# Sequence changes in a minibinder against barstar

The target is barstar (barnase inhibitor) from Kribbella.

Target sequence: MSYELVFWQQSASQTLDPESIYQELMDERGSVPGLNDIPVDAFLDALVASFPGASREANGASEWLTWVSPTQRAGLEVTWSRHHLRADCRGMSGDNMNRIVNVAIGLGCPLYDPQVGERFAFDGH

Starting binder sequence: DDLRPDDEVEYIMIVQSRGVRYKVAFARRDGRLLLFIYRIERDASGKPVPTLLLSVEVTDEEAEEIAEFIRENADIVIYVRFPR

In silico complex, binder last:
């Protein structure tokens, strides 16, 4: 099962339409007015701690994080910008995906779930 | 009766069963705990659309039993607990 998780942090009390923000992040490669810079290095450190064997990879100017479960049945690919982080999950359990979501909550980056078109925001984030 | 903007959402589960995706929400309204179940489908443009299937008042004990039943019998894809 493939599942996409997207995380960002809004800087203003204004409520922007989450689907519009998501489309702009995907189209403009991660820069949208009204979003805060997210703590990418802290986010990645927490993901590496949560998924032993995860590694940062690079090809030219592109960089991403990958993880494959010991059985190779589950996988995670993470990309990011200064304004968002995207996790592409393959064959991952709900518990594993929620570890990603909980890391993001702790860093002030609520989930947007494009599969259901909903952002799980709290306190104006 | 659907979820209202002033309801205090406590817990959301996104679950899948037999290829169908659901949203399950527990929220407080006037001290009562309510359960909402939606089916998620895509419209003609591919946008996900929730359709309310069930709205019912439950006790705290019933809510825990229902959440446990769902965890045991469906694929929970995502769940989010909201701070009180």
């Amino acid at each position: 099962m493939s599942y996409e998780l997207v995380f960002w942090q809004q800087s203003a009390s204004q409520t922007l339409d989450p689907e519009s923000i998501y489309q702009e992040l995907m189209d403009e490669r991660g820069s949208v007015p009204g979003l805060n810079d997210i703590p990418v290095d802290a986010f990645l450190d927490a993901l590496v701690a949560s998924f032993p064997g995860a590694s940062r990879e690079a090809n030219g100017a592109s960089e991403w994080l990958t993880w494959v479960s010991p059985t190779q049945r589950a996988g995670l690919e993470v990309t990011w910008s200064r304004h968002h982080l995207r996790a592409d999950c393959r064959g991952m359990s709900g518990d594993n995906m929620n570890r990603i979501v909980n890391v993001a909550i702790g860093l002030g980056c609520p989930l947007y779930d494009p599969q259901v078109g909903e952002r799980f925001a709290f306190d104006g984030h | 009766d659907d979820l209202r903007p002033d309801d205090e959402v406590e817990y959301i589960m996104i679950v899948q069963s037999r290829g169908v995706r659901y949203k399950v929400a527990f929220a407080r309204r006037d001290g009562r705990l309510l359960l909402f179940i939606y089916r998620i489908e895509r419209d003609a443009s591919g946008k996900p659309v929730p359709t309310l299937l069930l709205s019912v008042e439950v006790t705290d004990e019933e809510a825990e039993e229902i959440a446990e039943f769902i965890r045991e019998n469906a694929d929970i894809v995502i769940y989010v607990r909201f701070p009180r």

All structures and outcomes below are computational predictions, not measurements, and real binding may differ.

## Strand 5 and the target's aromatic residues

Together, R21L, V77I and R81M seem to enhance predicted affinity over the starting design. Binder position 21 moves from target Q115 and V116 to Y3. The larger I77 lies against target M1, Y3 and M97 and forms a backbone hydrogen bond to N98, while M81 makes no lasting contact. Added hydrophobic packing may explain the gain, though no change is isolated. This variant becomes the reference, on which changes are made until it is replaced.

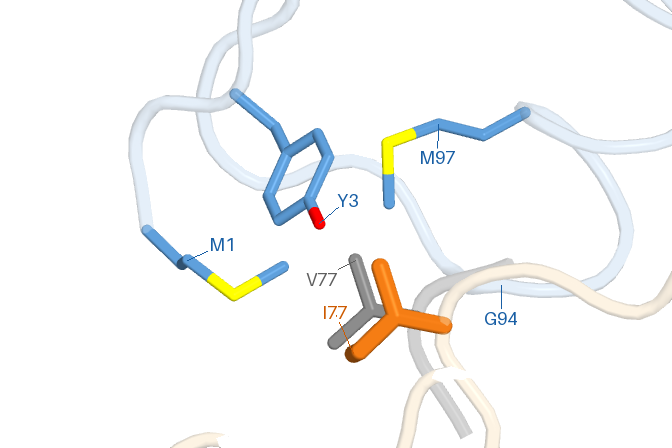
V77I, with the old side chain gray, the new one orange, and target M1, Y3, G94 and M97 blue. These views use one predicted model apiece and draw its polar contacts as dashes; the description keeps to bonds found in a majority of the models.

The V80A/F82N variant's predicted affinity decreases. Both binder positions previously touched target F120; A80 now touches F120 and F122, and N82 only F122. A methyl group and a polar amide probably cover these rings less well.

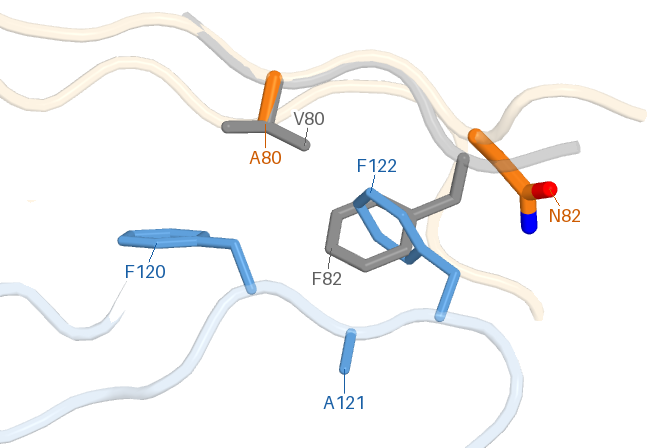
V80A and F82N beside target F120, A121 and F122.

For Y79E, the prediction is a probable loss in affinity. Glutamate keeps the backbone hydrogen bond to target N98 but loses tyrosine's packing there, and binder I77 loses its own bond to N98. The ring may help seat strand 5.

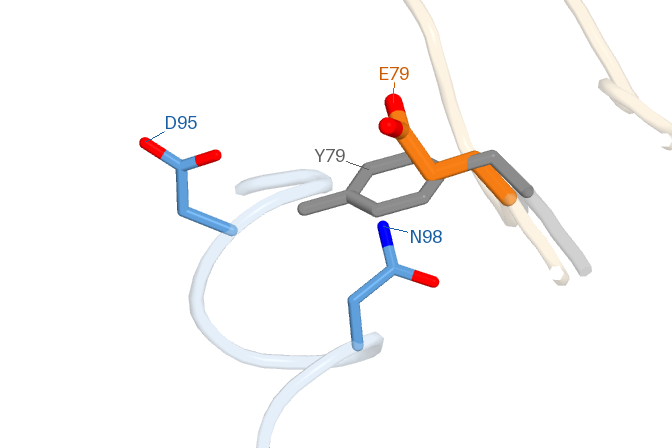
Y79E beside target D95 and N98.

## The target's V116 loop and neighboring surface

The I12M/P48Y form is predicted to grip the target far less tightly. In the reference, binder I12 meets target F120, and binder P48 rests on target Q115 and V116. The variant cannot be placed reliably, so its contacts offer no explanation.

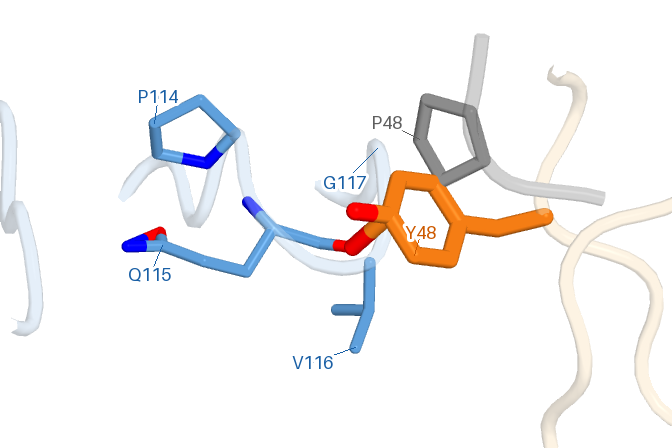
P48Y with target P114, Q115, V116 and G117.

In the P48I/I78N/Y79M variant, modelled binding is much weaker than in the reference. Binder I48 loses target Q115, N78 trades packing on target L111 for a hydrogen bond to D113, and M79 keeps only its backbone bond to target N98. Binder K47 and I77 also lose their links to target E19 and N98, respectively. New polar contacts apparently do not repay these losses.

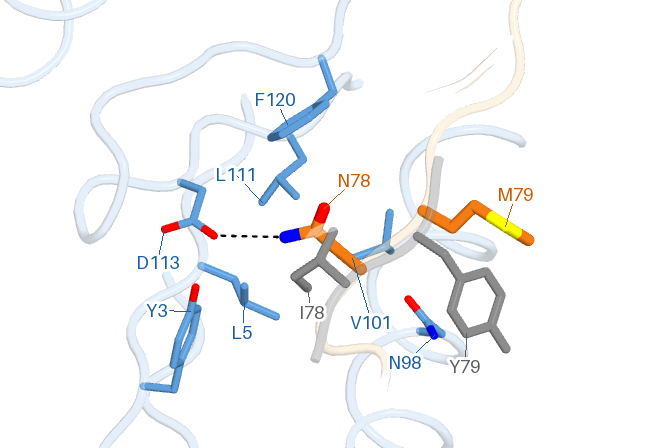
I78N and Y79M among target Y3, L5, N98, V101, L111, D113 and F120.

P48M with I77M appears to diminish predicted affinity. Binder M48 keeps target Q115 but loses V116, while M77 retains its backbone bond without isoleucine's packing on target M1, Y3 and M97. Flexible methionine may fit either site less snugly.

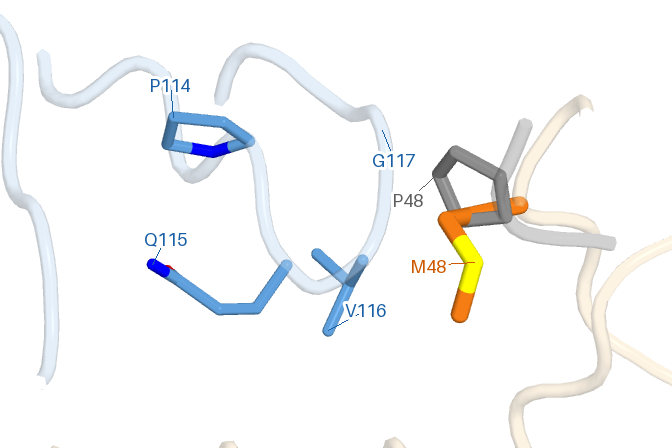
P48M beside target P114 through G117.

The I14V/V58L/I77P variant's computed affinity falls. The shorter V14 keeps target V116 but no longer reaches F120. Binder P77 exchanges target M1, Y3 and M97 for G94, still bonding to N98, and binder position 58 stays off the interface. Reduced hydrophobic coverage is a plausible cause.

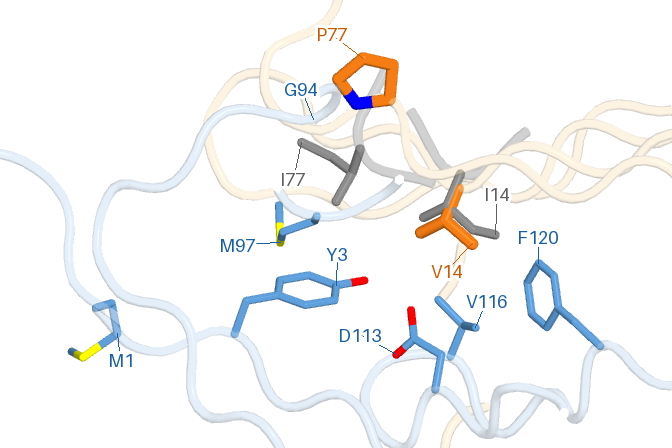
I77P and I14V with target M1, Y3, G94, M97, D113, V116 and F120.

The expected result of L21N, I40V and V80F is a probable loss in affinity. Binder F80 adds target V101 and L111 to its F120 contact, and V40 still meets target V116. However, binder N21 only grazes target Y3, and binder I77 leaves it, which may outweigh the new packing.

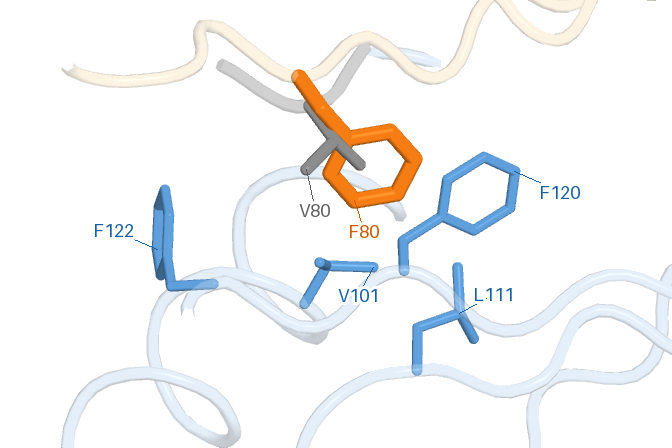
V80F among target V101, L111, F120 and F122.

The I40V/I76V/F82Y form is modelled as holding the target less tightly. Binder V40 keeps target V116, and position 76 remains marginal beside target G94. The clearest difference is that Y82 only skims target F120, perhaps because of its added hydroxyl, although the valines could also contribute.

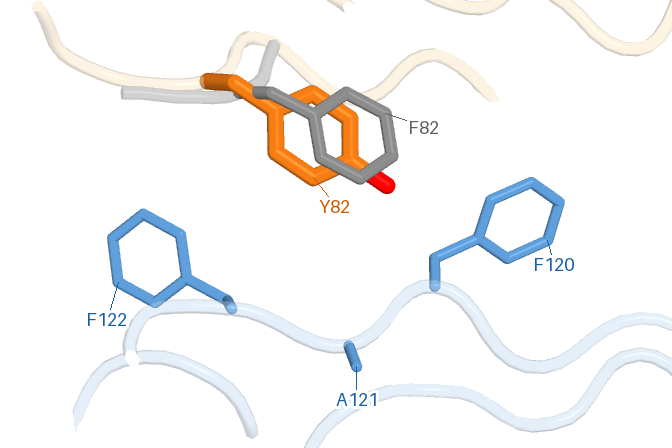
F82Y beside target F120, A121 and F122.

With P48V alone, predicted binding is weaker than in the reference. Valine retains target V116 but loses Q115, and binder K47 parts from target E19. Proline's rigid ring may shape strand 4 so that both binder residues reach their partners.

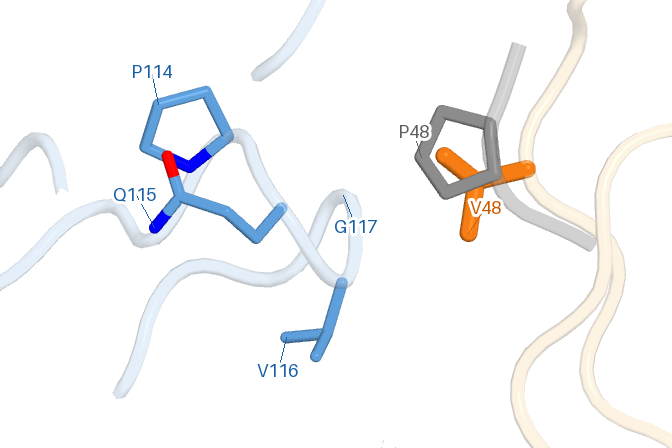
P48V with target P114, Q115, V116 and G117.

## The target's N-terminus and E118–F122 segment

Q16E with V56T seems to enhance predicted affinity. Binder E16 settles against target M1, which glutamine only brushed, while position 56 makes no stable contact. Binder I14 shifts from target V116 to D113, I78 shifts from target L111 to Y3, and I76 gains target M97. These small rearrangements do not single out a cause. Both changes enter the reference.

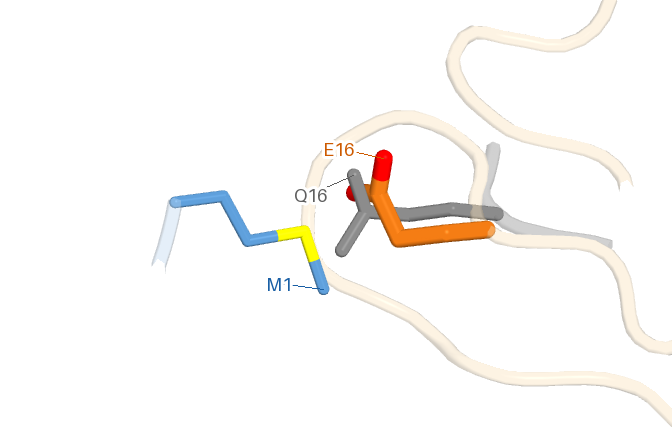
Q16E beside target M1.

The K23H/F82S variant's predicted affinity drops sharply. Binder K23 lay against target E118 and F120 and formed a salt bridge with E118; the shorter, mostly neutral histidine offers only a hydrogen bond to E118. Serine at binder position 82 abandons target F122. Lost charge pairing and lost packing may both matter.

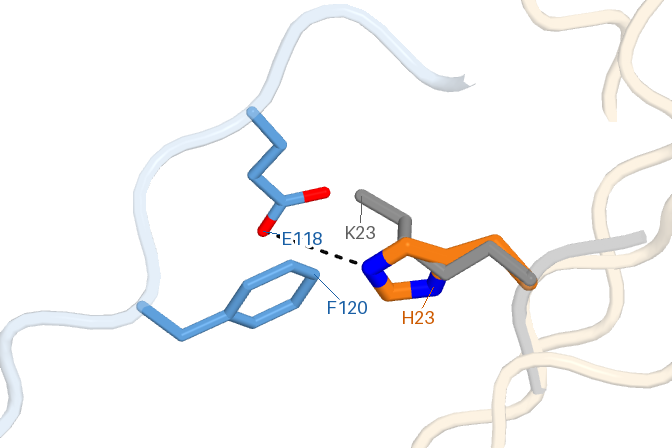
K23H beside target E118 and F120.

For I78V, Y79D and F82W together, the prediction points to a large loss in affinity. Binder V78 moves from target Y3 and M97 to L111 and F120, and W82 adds target F120 and a hydrogen bond to the A121 backbone. Binder D79 loses packing on target N98, as E79 did, making tyrosine's removal a plausible but unisolated cause.

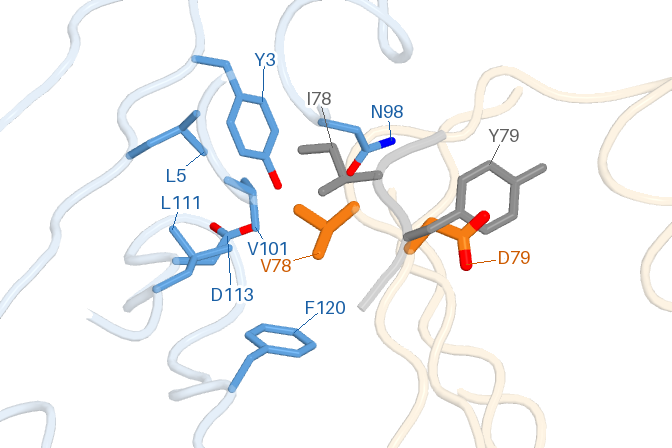
I78V and Y79D among target Y3, L5, N98, V101, L111, D113 and F120.

The F82P form is expected to grip the target about as tightly as the reference. Proline preserves the contact with target F122, which binder V9 and I12 now also touch, so an aromatic ring seems dispensable here. The change is not carried forward.

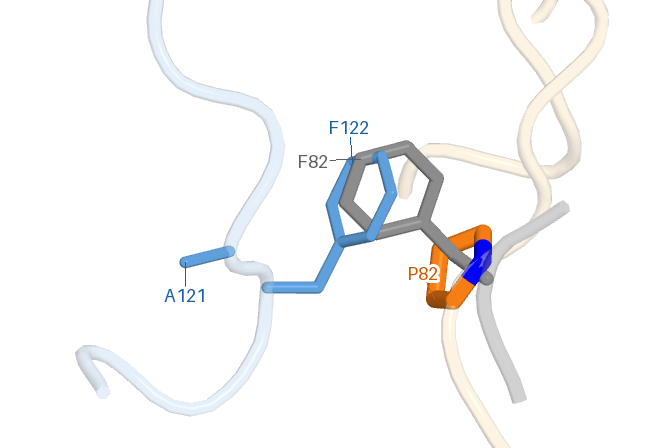
F82P beside target A121 and F122.

In the L21V variant, computed binding is weaker than in the reference. Leucine rests on target Y3 and Q115, whereas valine scarcely reaches Y3 and V116. Both side chains are hydrophobic, so length or shape probably makes the difference.

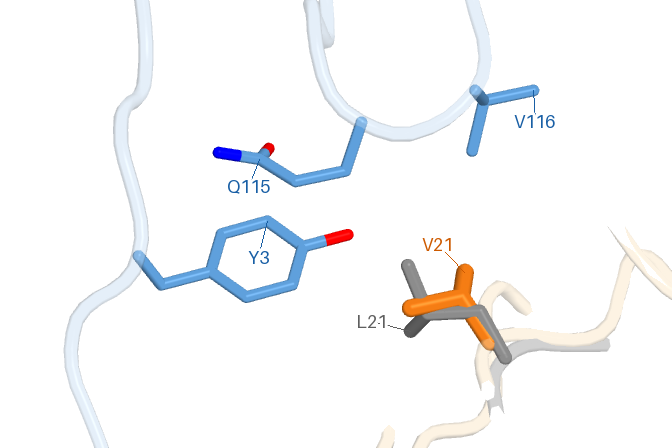
L21V with target Y3, Q115 and V116.

## Contacts across the binder's sheet

P48V, made in the current reference, appears to diminish predicted affinity greatly. Proline spans target Q115, V116 and G117, but valine meets only V116, and binder K47 again loses target E19. The repeated pattern supports a shaping role for proline.

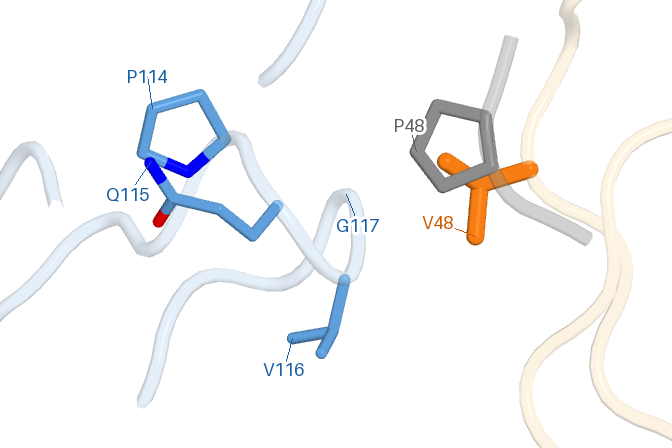
P48V beside target P114 through G117.

The V80E variant's predicted affinity increases. The binder shifts on the target, and position 80 gives up packing on target F120 to form the backbone hydrogen bond to N98 previously made by binder Y79. That tyrosine now lies against target Y3, L5, L111 and D113 and hydrogen-bonds to D113, while binder M81 covers target V101, F120 and F122. A charged side chain may disfavor the old hydrophobic site and so promote an alignment that buries its neighbors better. This variant becomes the reference.

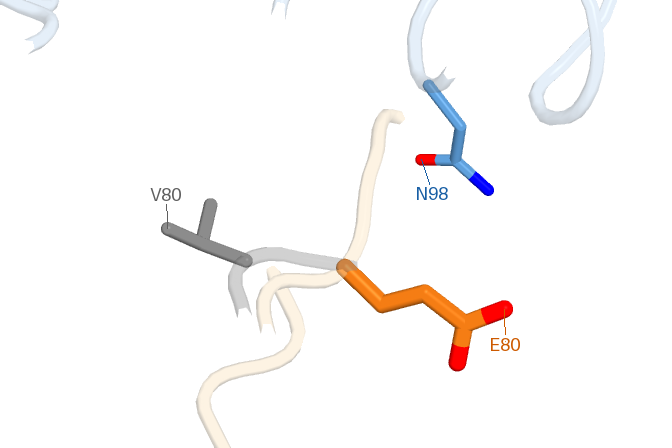
V80E near target N98, with the old binder superimposed on the new pose.

For E16D, the prediction suggests no real difference in affinity. In the shifted pose, binder E16 only brushes target M1, so the shorter aspartate, which makes no lasting contact, probably has little to lose. The reference keeps E16.

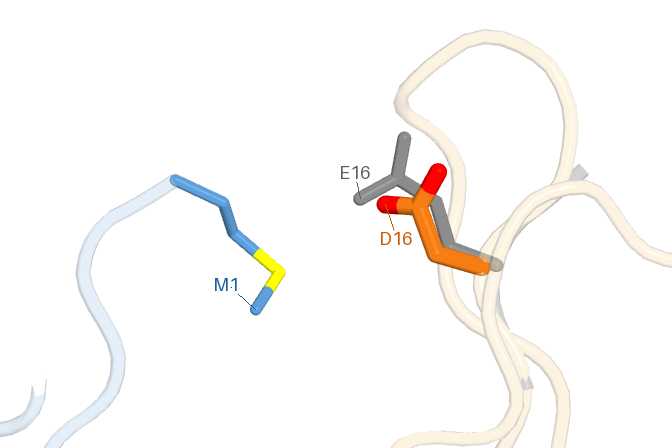
E16D near target M1.

## The complete interface

The best design carries Q16E, R21L, V56T, V77I, V80E and R81M. It is predicted to bind far better than the starting design, and its interface is modelled with confidence.

Final binder sequence: DDLRPDDEVEYIMIVESRGVLYKVAFARRDGRLLLFIYRIERDASGKPVPTLLLSTEVTDEEAEEIAEFIRENADIIIYEMFPR

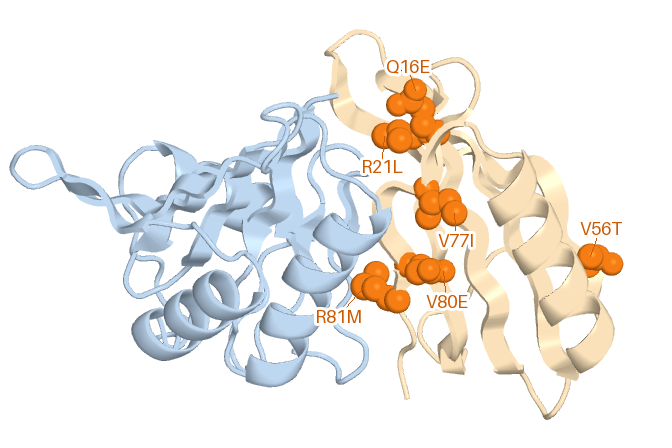
The final complex, with the target pale blue, the binder pale orange and side chains that differ from the start as orange spheres.

The predictions favor a binder whose strand 5 makes a backbone hydrogen bond to target N98 and covers the adjacent hydrophobic surface. In the best pose, glutamate at binder position 80 supplies that bond, flanked by tyrosine at 79, which combines packing with a hydrogen bond, and a long nonpolar side chain at 81. Binder I76 and I78 cover the target's N-terminus, while binder V9, I12 and P83 meet target F120 or F122.

Around the target's V116 loop, the predictions favor proline at binder position 48 and the reach of leucine at 21. They also support isoleucines at 14 and 40 and lysine at 23 opposite target E118, although these are changed only in combination. Binder K47 forms a further salt bridge with target E19.

The changes to avoid, by these predictions, are replacing binder P48, shortening L21 and putting an acid at position 79. Binder position 16 tolerates aspartate, and position 82 tolerates proline in the earlier pose. Because most variants precede the shift in pose, their lessons, especially along strand 5, may not transfer fully to the final arrangement.